Interviewer: The target is PTS sugar transporter subunit IIB from the Terrabacteria group, possibly a single domain of it: MKRIIVACQGAVATSTIVKSKLKNFLDENGLEGQYEIVQCKVSEAQAKSRNADLCLETTQIVGEFFCPTYSAVPFLTKRGLPELKEKILEALK

The starting nanobody, numbered sequentially along its chain, is: QVQLVESGGALVQPGGSLRLSCAASGFTGSNYISRWYRQAPGKEREWVAGMNKNGNLISYEDSVKGRFTISRDDARNTVYLQMNSLKPEDTAVYYCNVVAERNYWGQGTQVTVSS

Predicted complex (target, then binder):
């Protein structure tokens, strides 16, 4: 079971959109039923990253995490999305 | 190309100690995330210990806290797991994970604690 964090600075709507887009992407790539996504605030994400496989931040990443961490902004803007998708799949191997 | 090679796994009696090493070859870096995972027969792989990029934040899974110590030697590109007061429940294949420009995994080293 892969554990994925979607962290936001307080804007739940943005992280919910990212969660939905991430779920669709992972299910299309053979990971349906093999992951769980936890939404939380950025202030909680560092501790949760200790036992996570991936963290996506909806805004800026603050580096002291315990798992691979990337910006989810490409899910919203579509700029850089193929590159982000590759990083996501690599992190979940 | 980078490879991680774990070593130090052995058969040991309960209460014993082992030190696992995870040597990186071809790795040219500092400031990387280091983690240890383990997988017991018939179970999912579980996180055991982690260290952030700077090495100043360290965390442990509750059942190993106080018994296991993660450390690293950046000059040798080696991550360690010191395991003390070993219990039969610690029996597993232990995997090293390093996150730098990419996510790297070792092939594992077997630890068996037999009473």

All structures and binding effects here are computed predictions, not measurements.

Does I33F+L57I make this nanobody a weaker binder?

Designer: Yes, it is predicted to be weaker. In the parent sequence, I33 in CDR1 rests against target F66 and C67, and L57 in CDR2 against target E64 and F66. The mutant has no reliable docked position. A bulkier ring or a shifted branch point may spoil the fit around F66, but neither substitution can be singled out.

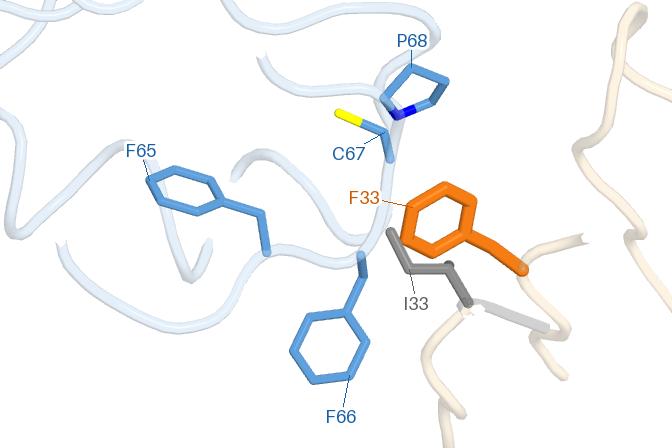
I33F is shown near target F65, F66, C67 and P68, with the old side chain gray, the new one orange and target residues blue. Each close-up shows one of several predicted models, with close polar atoms joined by dashes; a bond that most other predictions lack is treated as absent in the text.

Interviewer: Could R35Y+M51T weaken the interaction?

Designer: Yes, the prediction is that it does. R35 in CDR1 hydrogen-bonds to the backbone of target A52 and F66 and lies against C67, while M51 in CDR2 only grazes F66. The mutant's placement is uncertain. Losing arginine's hydrogen bonds is a plausible cause, though the pair alone cannot establish that.

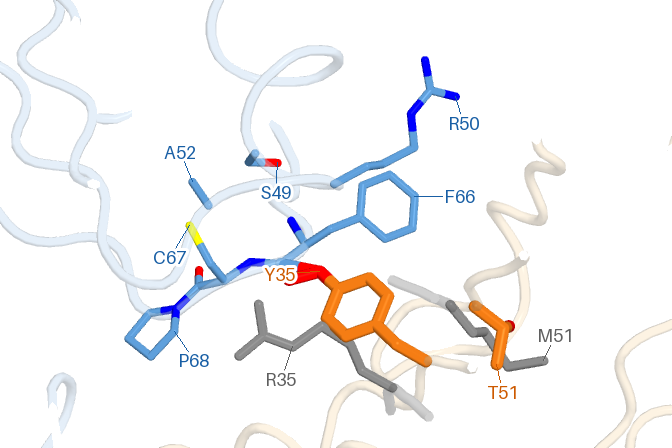
R35Y+M51T is shown with target S49, R50, A52, F66, C67 and P68.

Interviewer: True or false: relative to the parent sequence, I58R would favor binding.

Designer: False; predicted binding is about the same. This CDR2 position just brushes target F66 with either side chain, so the added charge probably has little to act on. The parent sequence stays.

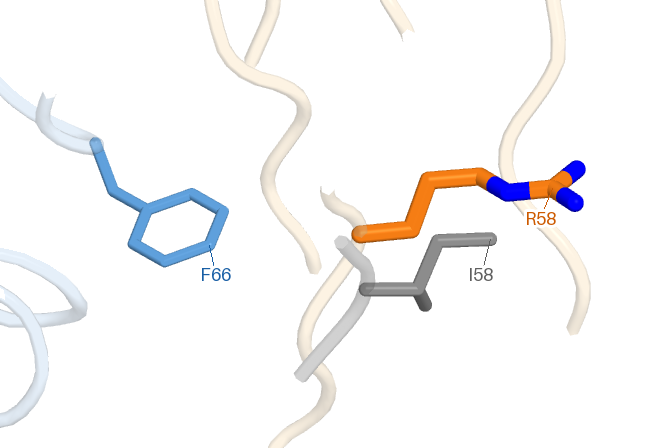
I58R is shown beside target F66.

Interviewer: Give a verdict on R35Y alone: tighter, looser or the same?

Designer: Much looser, by prediction, with no dependable binding arrangement. Arginine's long, flexible side chain can donate hydrogen bonds to several backbone carbonyls at once. A rigid tyrosine with one hydroxyl presumably cannot bridge target A52 and F66 that way. R35 stays.

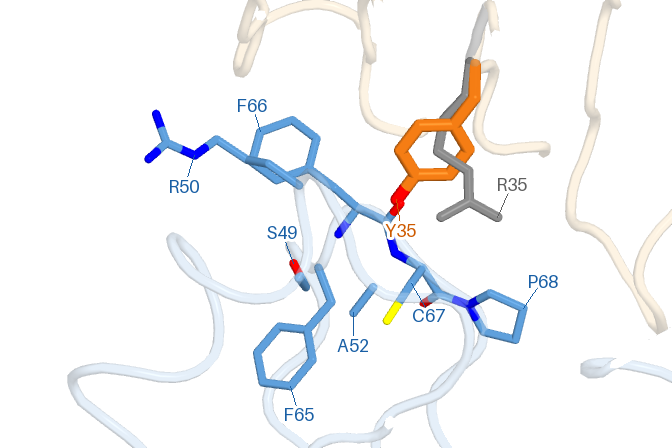
R35Y, laid onto the earlier design's pose, is shown with target S49, R50, A52, F66 and C67.

Interviewer: Does K53R+E101R make it a weaker binder?

Designer: No, a stronger one in the model. Neither K53 in CDR2 nor E101 in CDR3 has a consistent target contact. R53 now forms a salt bridge with target E64, while R101 still finds no regular partner.

Elsewhere, binder I33 reaches target P68, L57 reaches Q46, and N103 gains a backbone hydrogen bond to E90, although R35 loses its bond to the F66 backbone. Added positive charge may suit these acidic patches, but the credit belongs to the pair. This becomes the parent sequence.

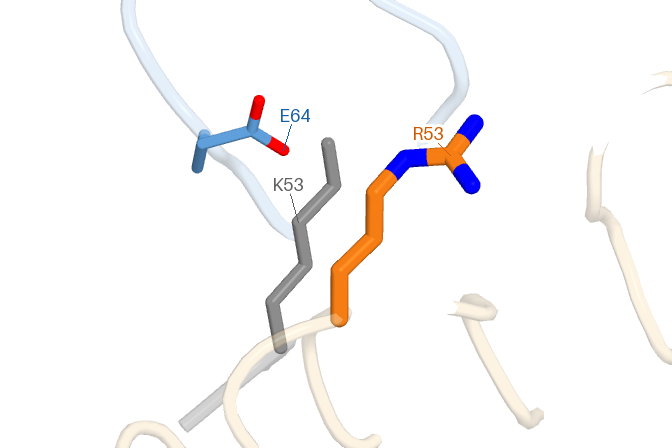
K53R is shown with target E64.

Interviewer: Could N52S weaken the interaction?

Designer: Unlikely; it is expected to strengthen it. N52 in CDR2 only skims target E64, F65 and F66, whereas serine settles against E64. Binder R35 gains hydrogen bonds to the backbone of target R50 and F66, and framework Y37 gains one to target N51.

CDR3 gives up some ground: R102 loses a salt bridge with target E90, and N103 loses hydrogen bonds to E90 and A91. The smaller residue may let the nanobody seat better overall. N52S carries forward.

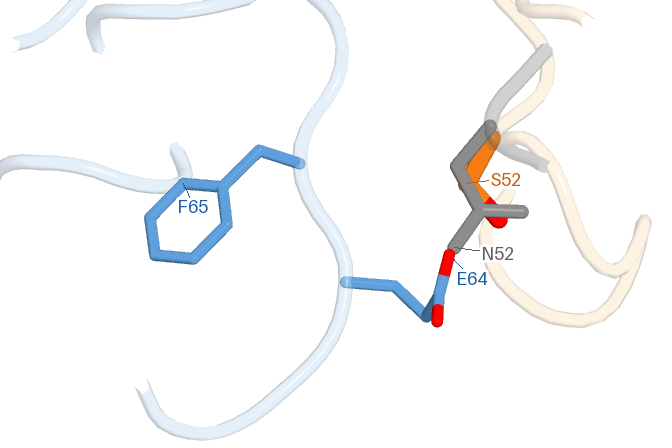
N52S is shown with target E64 and F65.

Interviewer: True or false: V99A would favor binding.

Designer: True, and the predicted gain is large. This CDR3 position touches target P68 before and after, so the visible changes lie elsewhere. Binder R35 now presses against target F66 and C67. Y37 switches its hydrogen bond from target N51 to the R50 backbone, while framework W47 loses its bond to that backbone and its contact with N51.

Trimming two methyl groups may relieve crowding at the proline, though the contacts do not fully explain so large an effect. A99 joins the parent sequence.

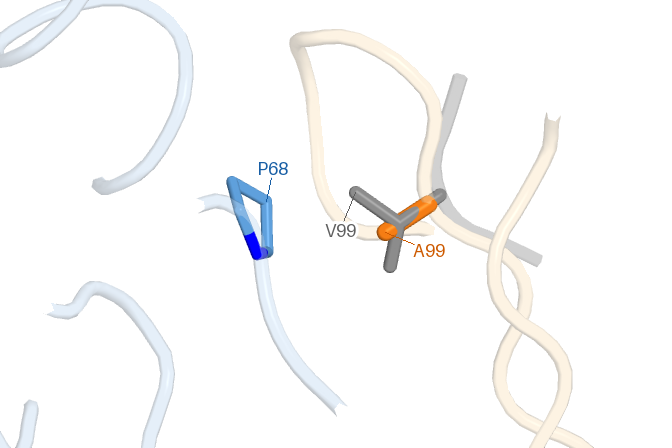
V99A is shown beside target P68.

Interviewer: What is the verdict on S52R+R101M: tighter, looser or the same?

Designer: Far looser in the prediction. By now binder R101 lies against target E90, forms a salt bridge with it, and shares a backbone hydrogen bond with A91. Uncharged methionine makes only glancing contacts in that area.

R52 keeps serine's contact with target E64, adding a salt bridge there and a hydrogen bond to the F65 backbone. But binder N54 loses a hydrogen bond to E64, I33 leaves P68, and R35 stops resting on F66. Lost charge at 101, bulk at 52, or both could be responsible. A new salt bridge need not mean a better interface.

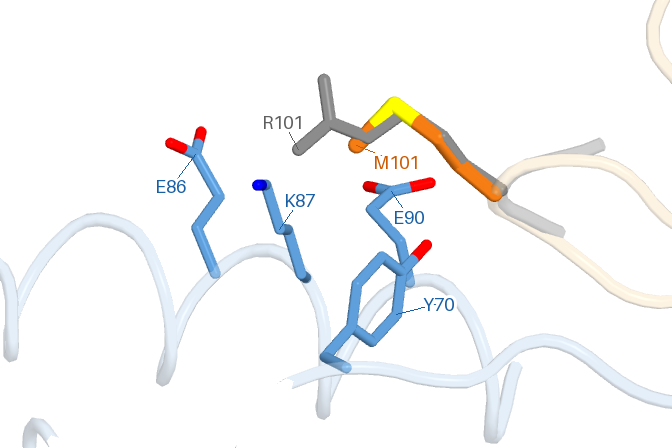
R101M is shown with target Y70, E86, K87 and E90.

Interviewer: Does I33D make it a weaker binder?

Designer: No, computed binding is essentially unchanged. Aspartate still touches target F66 and C67 but no longer reaches P68. Binder S52 trades its packing against target E64 for a hydrogen bond, N56 also bonds to E64, and R35 gains contact with R50. These changes may offset the lost hydrophobic contact. The parent sequence keeps I33.

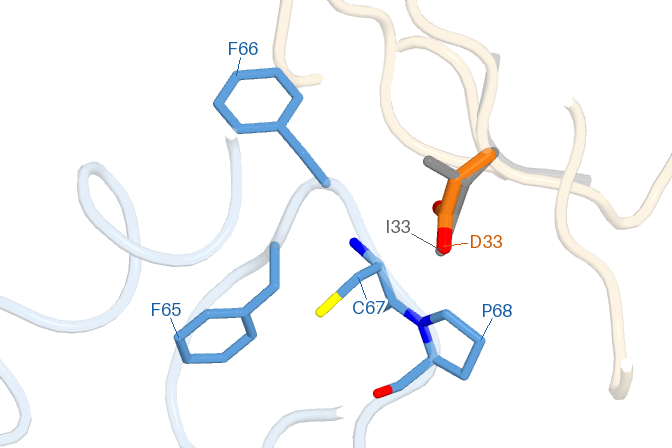
I33D is shown with target F65, F66, C67 and P68.

Interviewer: Could L57H+R102Y weaken the interaction?

Designer: Yes, it is predicted to weaken it greatly. Histidine keeps leucine's contacts with target E64 and F66 but loses Q46. In CDR3, R102 lies against target E90 and K93, while tyrosine touches only E90.

Removing a positive charge near K93 might seem helpful, but that charge also sits beside acidic E90, and histidine is a more polar neighbor for F66. Either substitution could carry the cost.

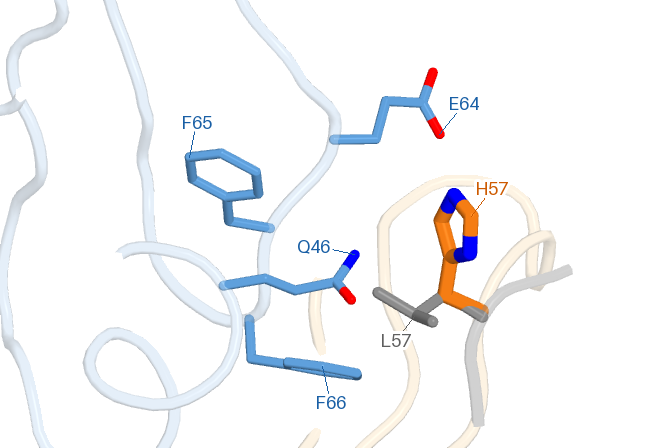
L57H is shown with target Q46, E64, F65 and F66.

Interviewer: True or false: N103H would favor binding.

Designer: True, according to the model. N103 in CDR3 hydrogen-bonds to the backbone of target D53 and A91. Histidine keeps the D53 bond and lays its ring against D53, P68 and A91, so it probably fills the space better while still offering a polar group.

Binder Y37 returns from the target R50 backbone to N51, and W47 recovers its R50 hydrogen bond and N51 contact. R35 loses its packing against F66 and C67. H103 enters the parent sequence.

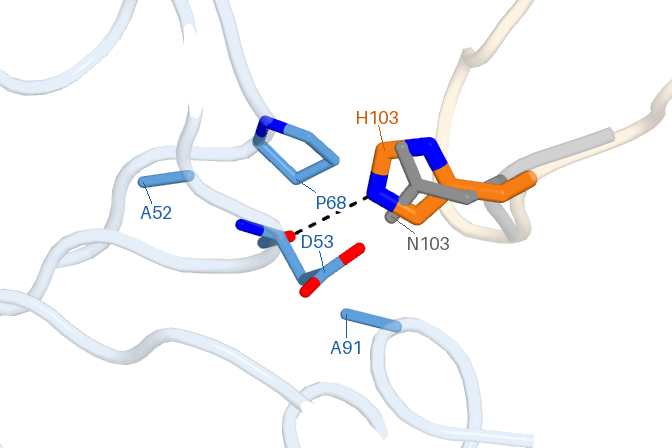
N103H is shown with target A52, D53, P68 and A91.

Interviewer: Is N54K tighter, looser or the same?

Designer: About the same, as modelled. N54 in CDR2 touches target E64 and hydrogen-bonds to it through both backbone and side chain. Lysine keeps the contact and the backbone bond but forms no salt bridge, suggesting that the loop's placement matters more here than its side chain. N54 stays.

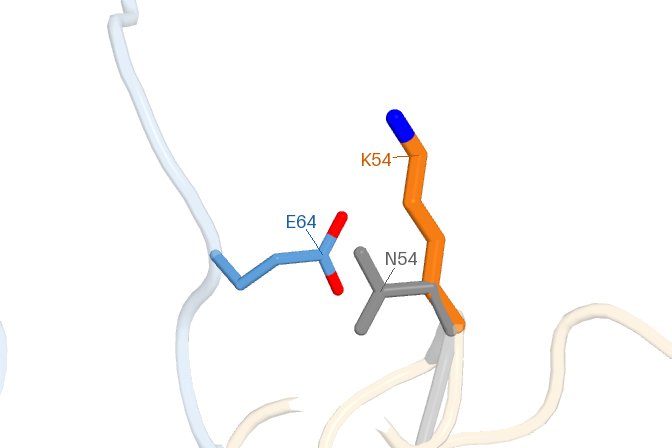
N54K is shown with target E64.

Interviewer: Does S52T+I58K make it a weaker binder?

Designer: No, predicted binding hardly moves. Threonine extends serine's contact with target E64 to F65 and F66, while position 58 remains at the fringe of F66. Binder R53 and N54 lose their backbone hydrogen bonds to E64, and L57 loses Q46. Gains and losses appear to cancel, and neither substitution is kept.

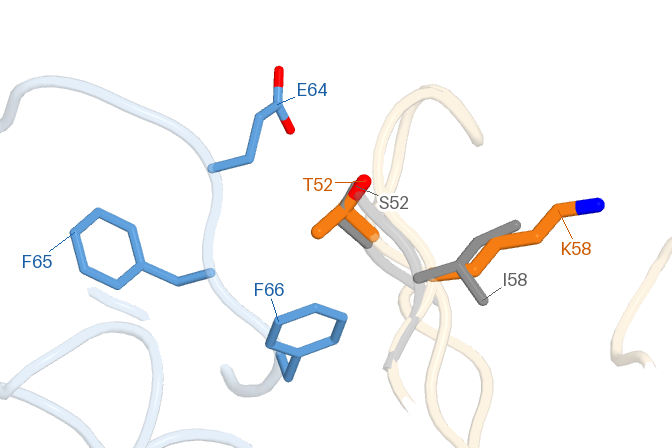
S52T+I58K is shown with target E64, F65 and F66.

Interviewer: Could G50D+I58R weaken the interaction?

Designer: Yes, the expected loss is severe, and the mutant cannot be placed with confidence. Both CDR2 positions have only marginal contact with target F66 in the parent sequence. Since I58R was neutral in the starting design, suspicion falls on G50D. It may force a charged side chain into a space that accommodates only glycine.

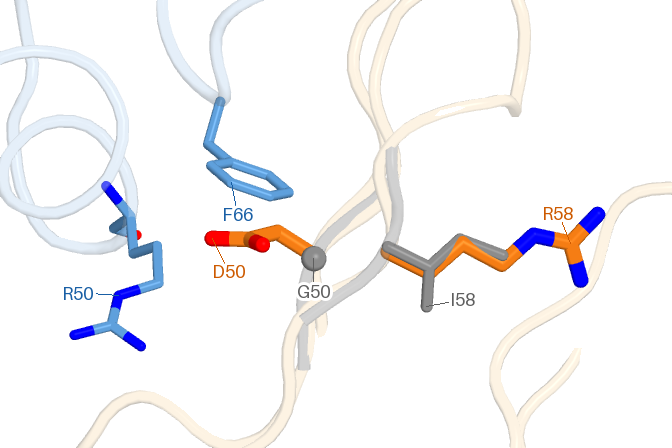
G50D+I58R, laid onto the earlier design's pose, is shown with target R50 and F66.

Interviewer: True or false: I33L+L57V would favor binding.

Designer: False; it is predicted to disfavor binding. L33 keeps isoleucine's contacts with target F66, C67 and P68, but the shorter V57 holds only E64 and F66, losing Q46. Binder R35 gains contact with F66, while R53 and N54 lose their backbone bonds to E64 and N54 stops resting against it.

Every mutant replacing L57 has fared worse, which hints that leucine's shape matters. Each also carried a second substitution, so that remains an inference.

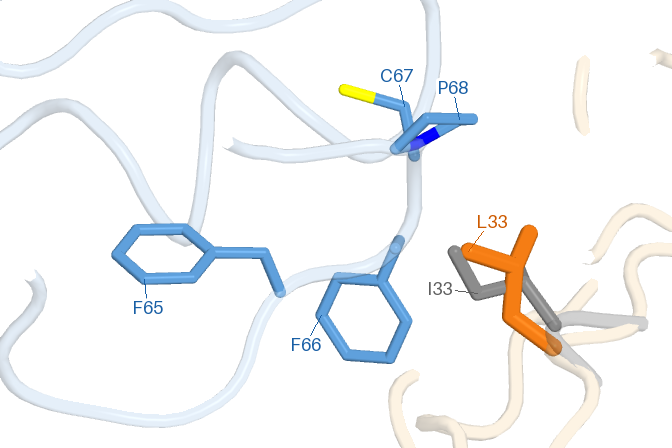
I33L is shown with target F65, F66, C67 and P68.

Interviewer: And the verdict on R35E+G50D: tighter, looser or the same?

Designer: Much looser by prediction, with no trustworthy docked structure. Binder R35 now hydrogen-bonds to the backbone of target S49, R50, A52 and F66. Glutamate cannot donate those bonds and would point negative charge toward carbonyl oxygens. Aspartate again replaces the glycine beside target F66. Both are plausible liabilities, and their shares cannot be separated.

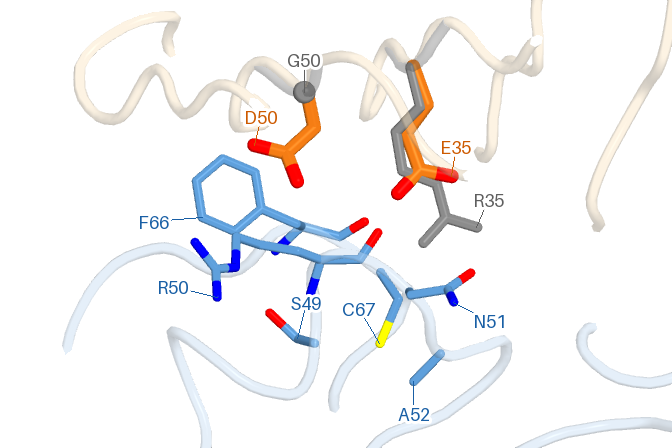
R35E+G50D, laid onto the earlier design's pose, is shown with target S49, R50, N51, A52, F66 and C67.

Interviewer: Which design comes out best overall?

Designer: The one carrying N52S+K53R+V99A+E101R+N103H. It is predicted to bind far better than the start, and its interface is modelled with confidence.

Its sequence is: QVQLVESGGALVQPGGSLRLSCAASGFTGSNYISRWYRQAPGKEREWVAGMSRNGNLISYEDSVKGRFTISRDDARNTVYLQMNSLKPEDTAVYYCNVAARRHYWGQGTQVTVSS

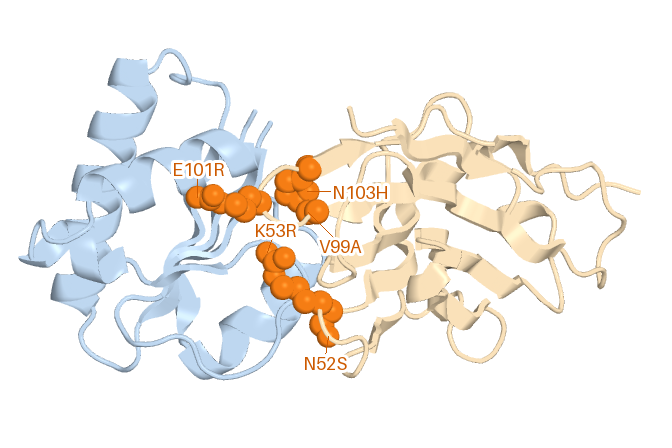
The whole final complex shows the target in pale blue and the binder in pale orange, with side chains that differ from the start as orange spheres.

Interviewer: What does this target want from a binder?

Designer: The predictions favor arginine at binder position 35, donating hydrogen bonds to the target backbone at S49, R50, A52 and F66. Around it, binder Y37, W47 and S59 supply hydrogen bonds to target R50 and N51. Binder I33 and L57 flank target F66, with leucine apparently preferred at 57, while 33 also tolerates aspartate.

Near target E64, they favor a small serine or threonine at binder 52, with R53 and N54 bonding through their backbones. In CDR3, they favor a small alanine at 99 against target P68, arginines at 101 and 102 beside target E90, and histidine at 103 against target D53, P68 and A91.

Binder positions 54 and 58 accept a positive charge without predicted benefit. The clearest thing to avoid is replacing R35. On the weaker evidence of paired substitutions, the predictions also discourage aspartate at 50, a bulky residue at 52, replacing L57, and removing the CDR3 arginines.